# Side-chain replacements in a nanobody directed at RsfS

A tryptophan set on a strand, with aromatic, aliphatic and charged residues nearby, marks the surface examined here. It belongs to the ribosomal silencing factor RsfS from an unclassified member of the Actinomycetota.

Target sequence: MPDPSASEHLARDIVALAAGKKAEGIVVLSMDEAVSYTDFFVVVSGANPRQTRSIADEIQRRLRPRHRPARVEGEREGEWILIDYVDVVVHIFTTAARDFYRLETLWGDVPRVDVSAGA

Starting nanobody: QVQLQESGGGLVQTGGSLRLSCKASGRTSNVYLVAWSRQAPGKQREFVASIILPFDYAYYSGSVKGRFTVSRDNAKETVYLQMNDLKPEDSAVYYCAAYAAYDEDDPDAELEYWGRGTQVTVSS

Predicted structure:
Amino acid sequence: MPDPSASEHLARDIVALAAGKKAEGIVVLSMDEAVSYTDFFVVVSGANPRQTRSIADEIQRRLRPRHRPARVEGEREGEWILIDYVDVVVHIFTTAARDFYRLETLWGDVPRVDVSAGA
Amino acid sequence: QVQLQESGGGLVQTGGSLRLSCKASGRTSNVYLVAWSRQAPGKQREFVASIILPFDYAYYSGSVKGRFTVSRDNAKETVYLQMNDLKPEDSAVYYCAAYAAYDEDDPDAELEYWGRGTQVTVSS
Repeated sequence: MPDPSASEHLARDIVALAAGKKAEGIVVLSMDEAVSYTDFFVVVSGANPRQTRSIADEIQRRLRPRHRPARVEGEREGEWILIDYVDVVVHIFTTAARDFYRLETLWGDVPRVDVSAGA
Repeated sequence: QVQLQESGGGLVQTGGSLRLSCKASGRTSNVYLVAWSRQAPGKQREFVASIILPFDYAYYSGSVKGRFTVSRDNAKETVYLQMNDLKPEDSAVYYCAAYAAYDEDDPDAELEYWGRGTQVTVSS
């Protein structure tokens, strides 16, 4: 199989950073045949807005030397935070918000990337 | 309860442009995402573009990226699909759909609403 792309490496780095902040429900969606300019979505959950903001802050802080987001949304409220790294978009939900938005209806058929295998 | 009405379809030559509108009415406050889909005869309905309303953040299918732009006008409760550089393969009925967040004060409310569609035909 081909070597992982730069965008896949970025997605996996984000997964590791989110896991280090105890994010749950971590899923990586492969968008390359799909619905966006973006190669991957990284979807994670935190228990509450304090944790979702902590996850978002850690991702941004650790990536800042190499990667700057084109856009960040939702940090003030913390229920749904979006960080757009262009080739990878990070969605950070509280568990309650993830249930309310029912993401399975929007992205349910999009292939998942197995992130249990390390880089 | 949300009603959606698409408009702006029609006949256009290859390379031309159209702007579709999706006007929402009813209880729109819970709507967090509006999407455009299309269906050509004999084919499955396919995703075209969407906008996340709280963030004004748009997604596009690969087949339309760089050519189509989605936007909204909050005052008119309308989402637009600007379609440029149209190709014969873009010919289809275009539908808008609205997705609402769950509201426990109205647990029987529908969470997904669809318009009736508008025809787009691109001639060679």

The structures are predictions, and every effect on binding comes from scoring a modelled interface, not from measurement. Residues are numbered sequentially along each chain, without an antibody numbering scheme. Each design is built on and compared with the template, meaning the best design so far.

## Design 1: p.Tyr32Phe and p.Tyr102Gly

Binder Tyr32 in CDR1 loses its hydroxyl, and Tyr102 in CDR3 its whole side chain. Neither has assignable contacts, since the starting nanobody lacks a reliable pose. The pair is superior by the score and becomes the template. Phe32 lies against target Trp80, Tyr101 and Leu103, while Gly102 forms a backbone-to-backbone hydrogen bond with target Phe100. This comparison alone cannot apportion the credit.

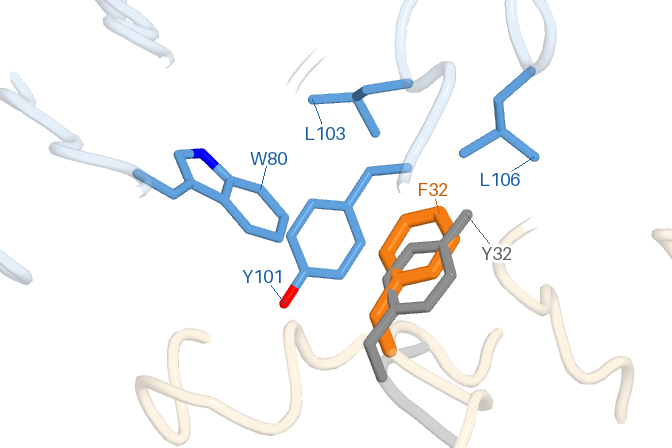
The p.Tyr32Phe site with target Trp80, Tyr101, Leu103 and Leu106; close-ups show the old side chain in gray, the new in orange and target residues in blue. Here and below, any dashes link polar atoms that lie close in one sampled model; the text counts only contacts that most of the models share.

## Design 2: p.Phe32Tyr

The hydroxyl returns to the ring that meets target Trp80, Tyr101 and Leu103. The design underperforms greatly in silico, and no credible pose remains. Gly102 alone is therefore insufficient; in this background, the hydrophobic patch seems to prefer the less polar ring.

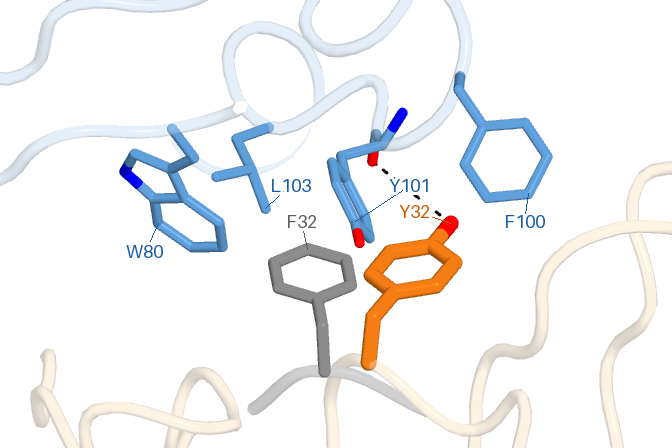
The p.Phe32Tyr site with target Trp80, Phe100, Tyr101 and Leu103.

## Design 3: p.Tyr99Phe

Binder Tyr99 in CDR3, which rests on target Leu106, gives up its hydroxyl. The result is far inferior by the score and cannot be placed with confidence. The contacts do not explain why the hydroxyl matters.

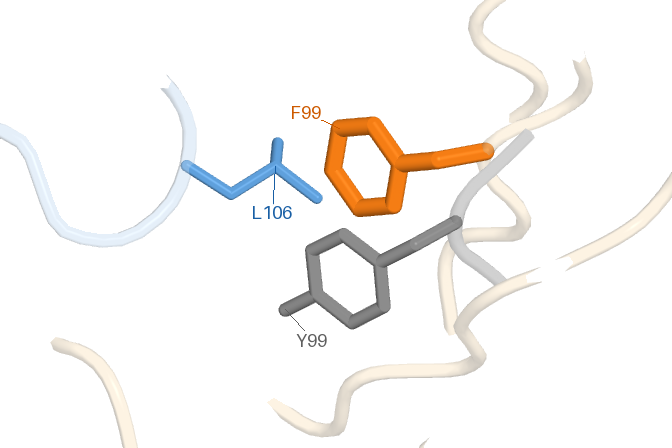
The p.Tyr99Phe site with target Leu106.

## Design 4: p.Ile52Phe

In CDR2, an aromatic ring replaces the isoleucine touching target Trp80. This design falls far below the template in silico and has no dependable pose. The space beside the tryptophan may be too tight for a larger, rigid group.

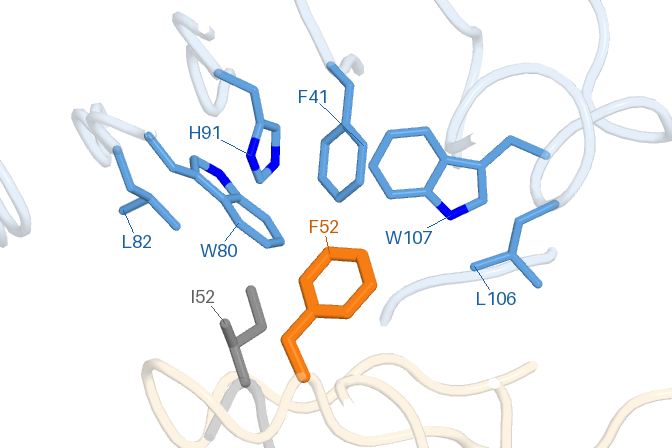
The p.Ile52Phe site with target Phe41, Trp80, Leu82, His91, Leu106 and Trp107.

## Design 5: p.Phe55Ala

Binder Phe55 in CDR2 covers target Glu73, Gly74, Trp80 and Leu82, and its backbone hydrogen-bonds to Arg71. Cutting it to alanine gives a much inferior score and an uncertain placement. A methyl group presumably cannot cover so broad a surface.

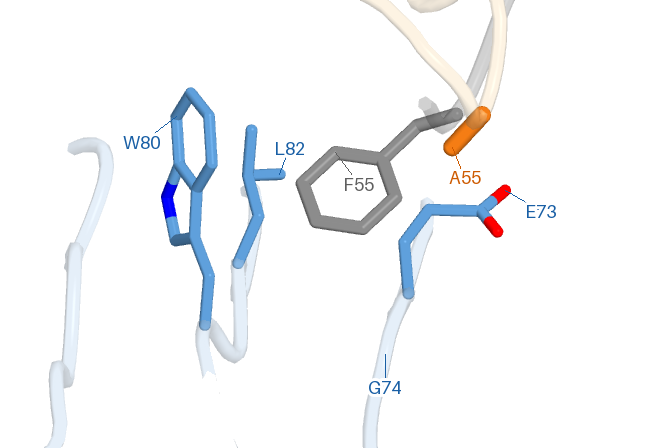
The p.Phe55Ala variant laid onto the template's pose, with target Glu73, Gly74, Trp80 and Leu82.

## Design 6: p.Leu33Lys

Lysine replaces the CDR1 leucine that contacts target Leu106. In silico the design underperforms by a wide margin, without a convincing pose. Burying a charge against a leucine is the likely cost.

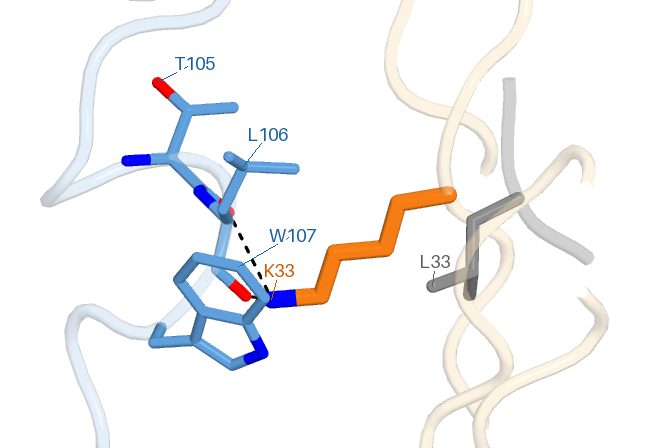
The p.Leu33Lys site with target Thr105, Leu106 and Trp107.

## Design 7: p.Tyr57Arg

Binder Tyr57 in CDR2 lies across target Arg71, Leu82 and Asp84, hydrogen-bonding to the aspartate. Arginine here is far inferior by the score, and the pose becomes unreliable. Although it could pair with Asp84, it probably suffers from the nearby Arg71 and the loss of the ring.

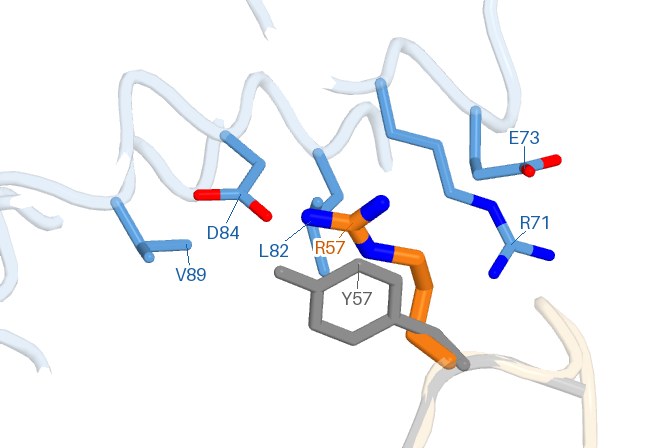
The p.Tyr57Arg variant laid onto the template's pose, with target Arg71, Glu73, Leu82, Asp84 and Val89.

## Design 8: p.Leu111Val

The CDR3 leucine against target Arg102 is shortened to valine. This design greatly outperforms the template in silico and takes its place. Val111 touches both Arg102 and Thr105, and the pose shifts. Binder Tyr57 reaches target Val89, and binder Tyr59 meets Met31 and hydrogen-bonds to Trp107, while binder Phe47 leaves target Val35. The smaller side chain may let the whole nanobody settle more favorably.

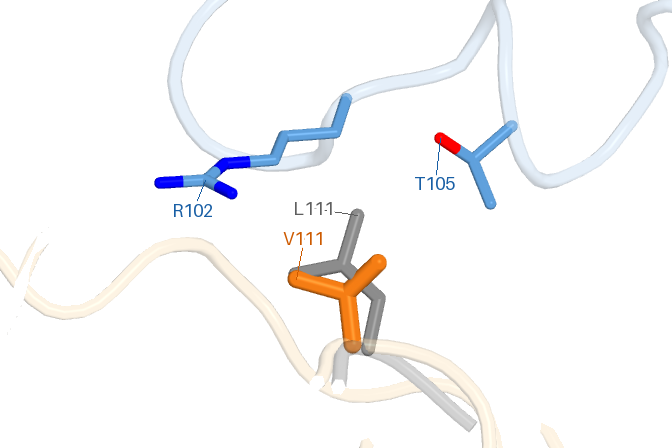
The p.Leu111Val site with target Arg102 and Thr105.

## Design 9: p.Phe32Leu and p.Tyr57His

Binder Phe32, now against target Trp80, Tyr101 and Leu106, becomes leucine, and Tyr57, against Arg71, Leu82, Asp84 and Val89, becomes histidine. Together they are much inferior by the score and leave no trustworthy pose. Both reduce the surface available for packing, but neither can be blamed individually.

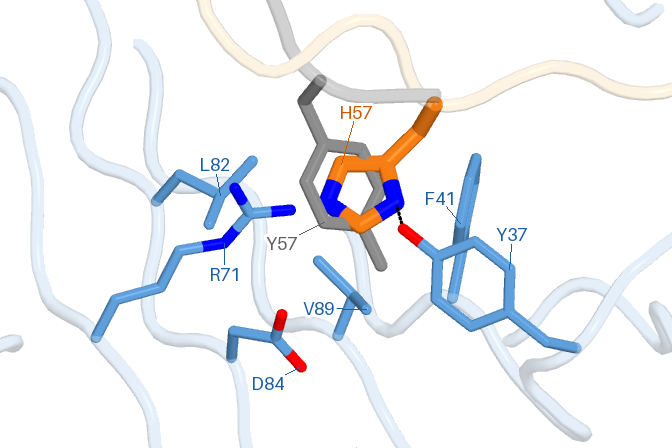
The p.Tyr57His site with target Tyr37, Phe41, Arg71, Leu82, Asp84 and Val89.

## Design 10: p.Gly102Tyr

Binder Gly102, whose contact is the backbone hydrogen bond to target Phe100, reverts to tyrosine. The reversion is superior by the score and is carried forward. The bond persists, and the ring adds packing against target Phe100 and Arg102, which plausibly explains the gain.

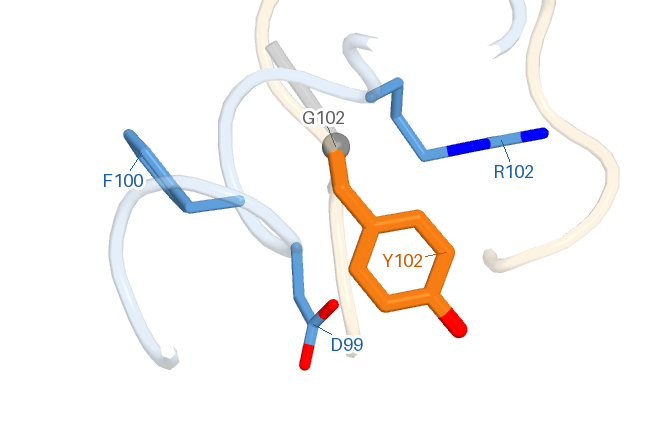
The p.Gly102Tyr site with target Asp99, Phe100 and Arg102.

## Design 11: p.Phe32Tyr

Tyrosine again replaces binder Phe32, which contacts target Trp80, Tyr101 and Leu106. The two are about level by the score, so the template stands. Tyr32 keeps those partners and hydrogen-bonds to the backbone of Tyr101, perhaps offsetting the cost of burying its hydroxyl. The penalty seen in design 2 thus depends on the background.

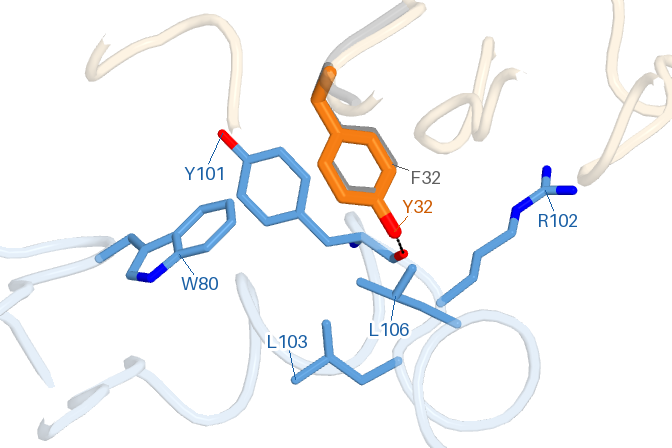
The p.Phe32Tyr site with target Trp80, Tyr101, Arg102, Leu103 and Leu106.

## Design 12: p.Phe55Leu and p.Ala101Tyr

Leucine replaces binder Phe55, which touches target Glu73, Trp80 and Leu82 and bonds through its backbone to Arg71. Tyrosine replaces CDR3 Ala101, which sits against target Phe100 and Tyr101. The combination underperforms severely in silico and cannot be reliably positioned. Lost coverage at 55, crowding at 101, or both could be responsible.

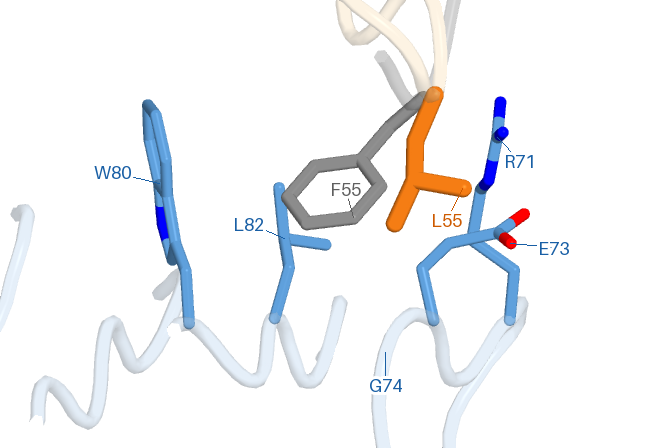
The p.Phe55Leu site, with the variant laid onto the template's pose, beside target Arg71, Glu73, Gly74, Trp80 and Leu82.

## Design 13: p.Tyr99Arg

Arginine takes the place of binder Tyr99 beside target Leu106. By the score, it is far inferior. Arg99 still reaches Leu106, but binder Tyr102 no longer packs against target Phe100. Given design 3, this position may need both ring and hydroxyl to support the CDR3 conformation.

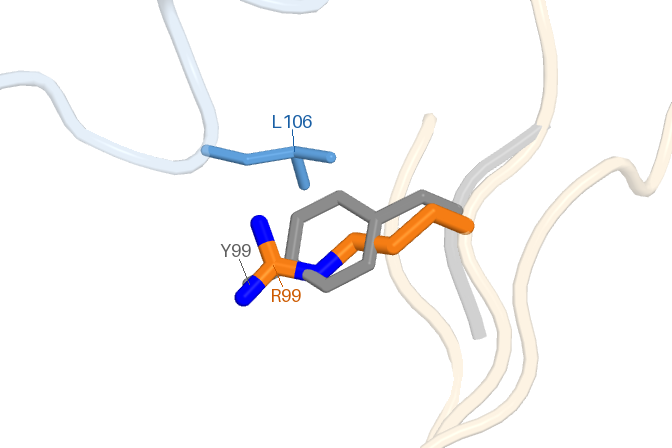
The p.Tyr99Arg site with target Leu106.

## Design 14: p.Val111Pro

Binder Val111, in contact with target Arg102 and Thr105, becomes proline. Proline outperforms valine in silico, giving a new template. It retains both contacts, while binder Tyr99 gains Thr105 and the backbone of binder Ala109 hydrogen-bonds to Arg102. Compact like valine, proline may also hold the loop in a suitable shape.

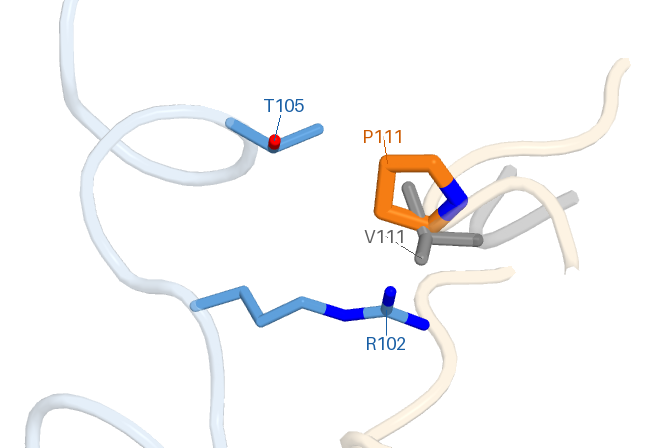
The p.Val111Pro site with target Arg102 and Thr105.

## Design 15: p.Phe32Met

A flexible methionine replaces the ring that meets target Trp80, Tyr101 and Leu106. The design proves greatly inferior by the score. Met32 keeps only Tyr101, and binder Phe55 loses target Gly74. Hydrophobicity alone appears insufficient; spanning this patch probably takes a flat ring.

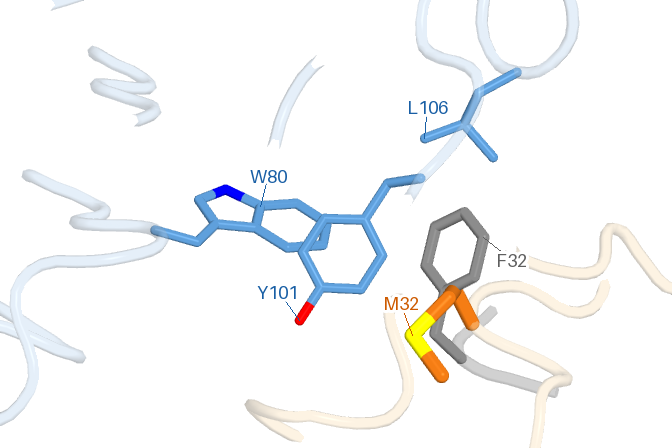
The p.Phe32Met site with target Trp80, Tyr101 and Leu106.

## Design 16: p.Tyr57Asp

Aspartate replaces binder Tyr57, which packs against target Arg71, Leu82 and Asp84 and hydrogen-bonds to the last. It underperforms heavily in silico. Asp57 forms a salt bridge with Arg71, but lies close to the like-charged Asp84 and loses Leu82. Elsewhere, binder Leu33, Tyr59 and Tyr99 lose their contacts with target Leu106, Trp107 and Thr105, respectively. As in design 7, a charge that suits one neighbor probably conflicts with the other.

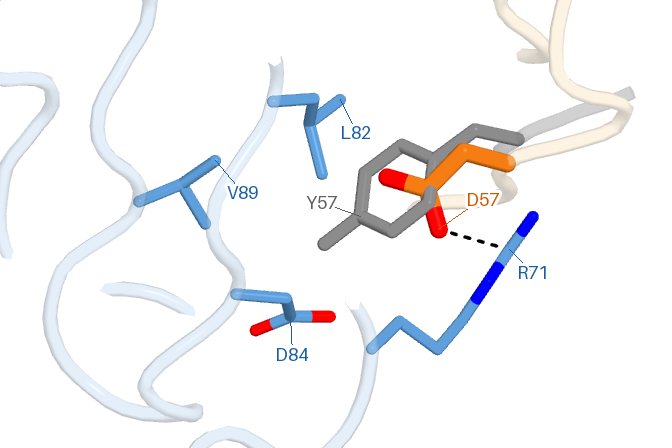
The p.Tyr57Asp site with target Arg71, Leu82, Asp84 and Val89.

## The resulting nanobody and its target

Design 14 is the best overall. It differs from the start by p.Tyr32Phe and p.Leu111Pro, is far superior by the score, and has a confidently predicted interface.

Final sequence: QVQLQESGGGLVQTGGSLRLSCKASGRTSNVFLVAWSRQAPGKQREFVASIILPFDYAYYSGSVKGRFTVSRDNAKETVYLQMNDLKPEDSAVYYCAAYAAYDEDDPDAEPEYWGRGTQVTVSS

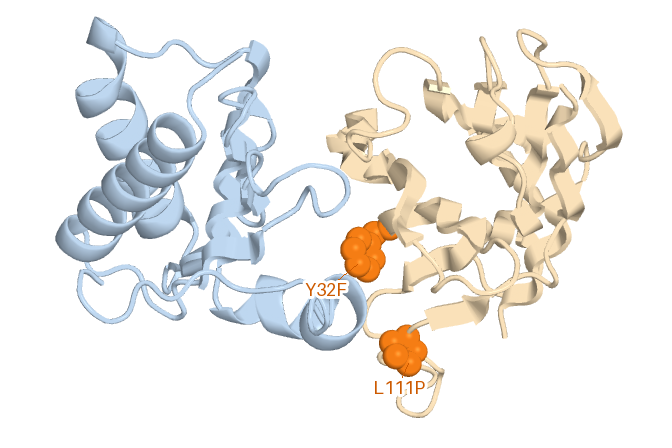
The final complex, with the target in pale blue, the binder in pale orange and side chains that differ from the start as orange spheres.

The predictions favor a binder that surrounds target Trp80 with aromatic rings at positions 32 and 55 and a modest aliphatic residue at 52. Phenylalanine at 32 works across backgrounds, whereas tyrosine matches it only in a later one. Along the target's strands, a neutral tyrosine at 57 suits the mixed surface of Arg71, Leu82 and Asp84, and binder Tyr59 reaches Phe41 and the helical Trp107.

Around the target's helical residues, the models favor binder Leu33 and Tyr99 against Leu106, and binder Tyr102 against Phe100, with Ala101 retained alongside. A compact residue at 111, best of all proline among those tried, fits against target Arg102 and Thr105. The predictions disfavor charges at 33, 57 and 99, added bulk at 52, removal of the hydroxyl at 99, and loss of the rings at 32 and 55.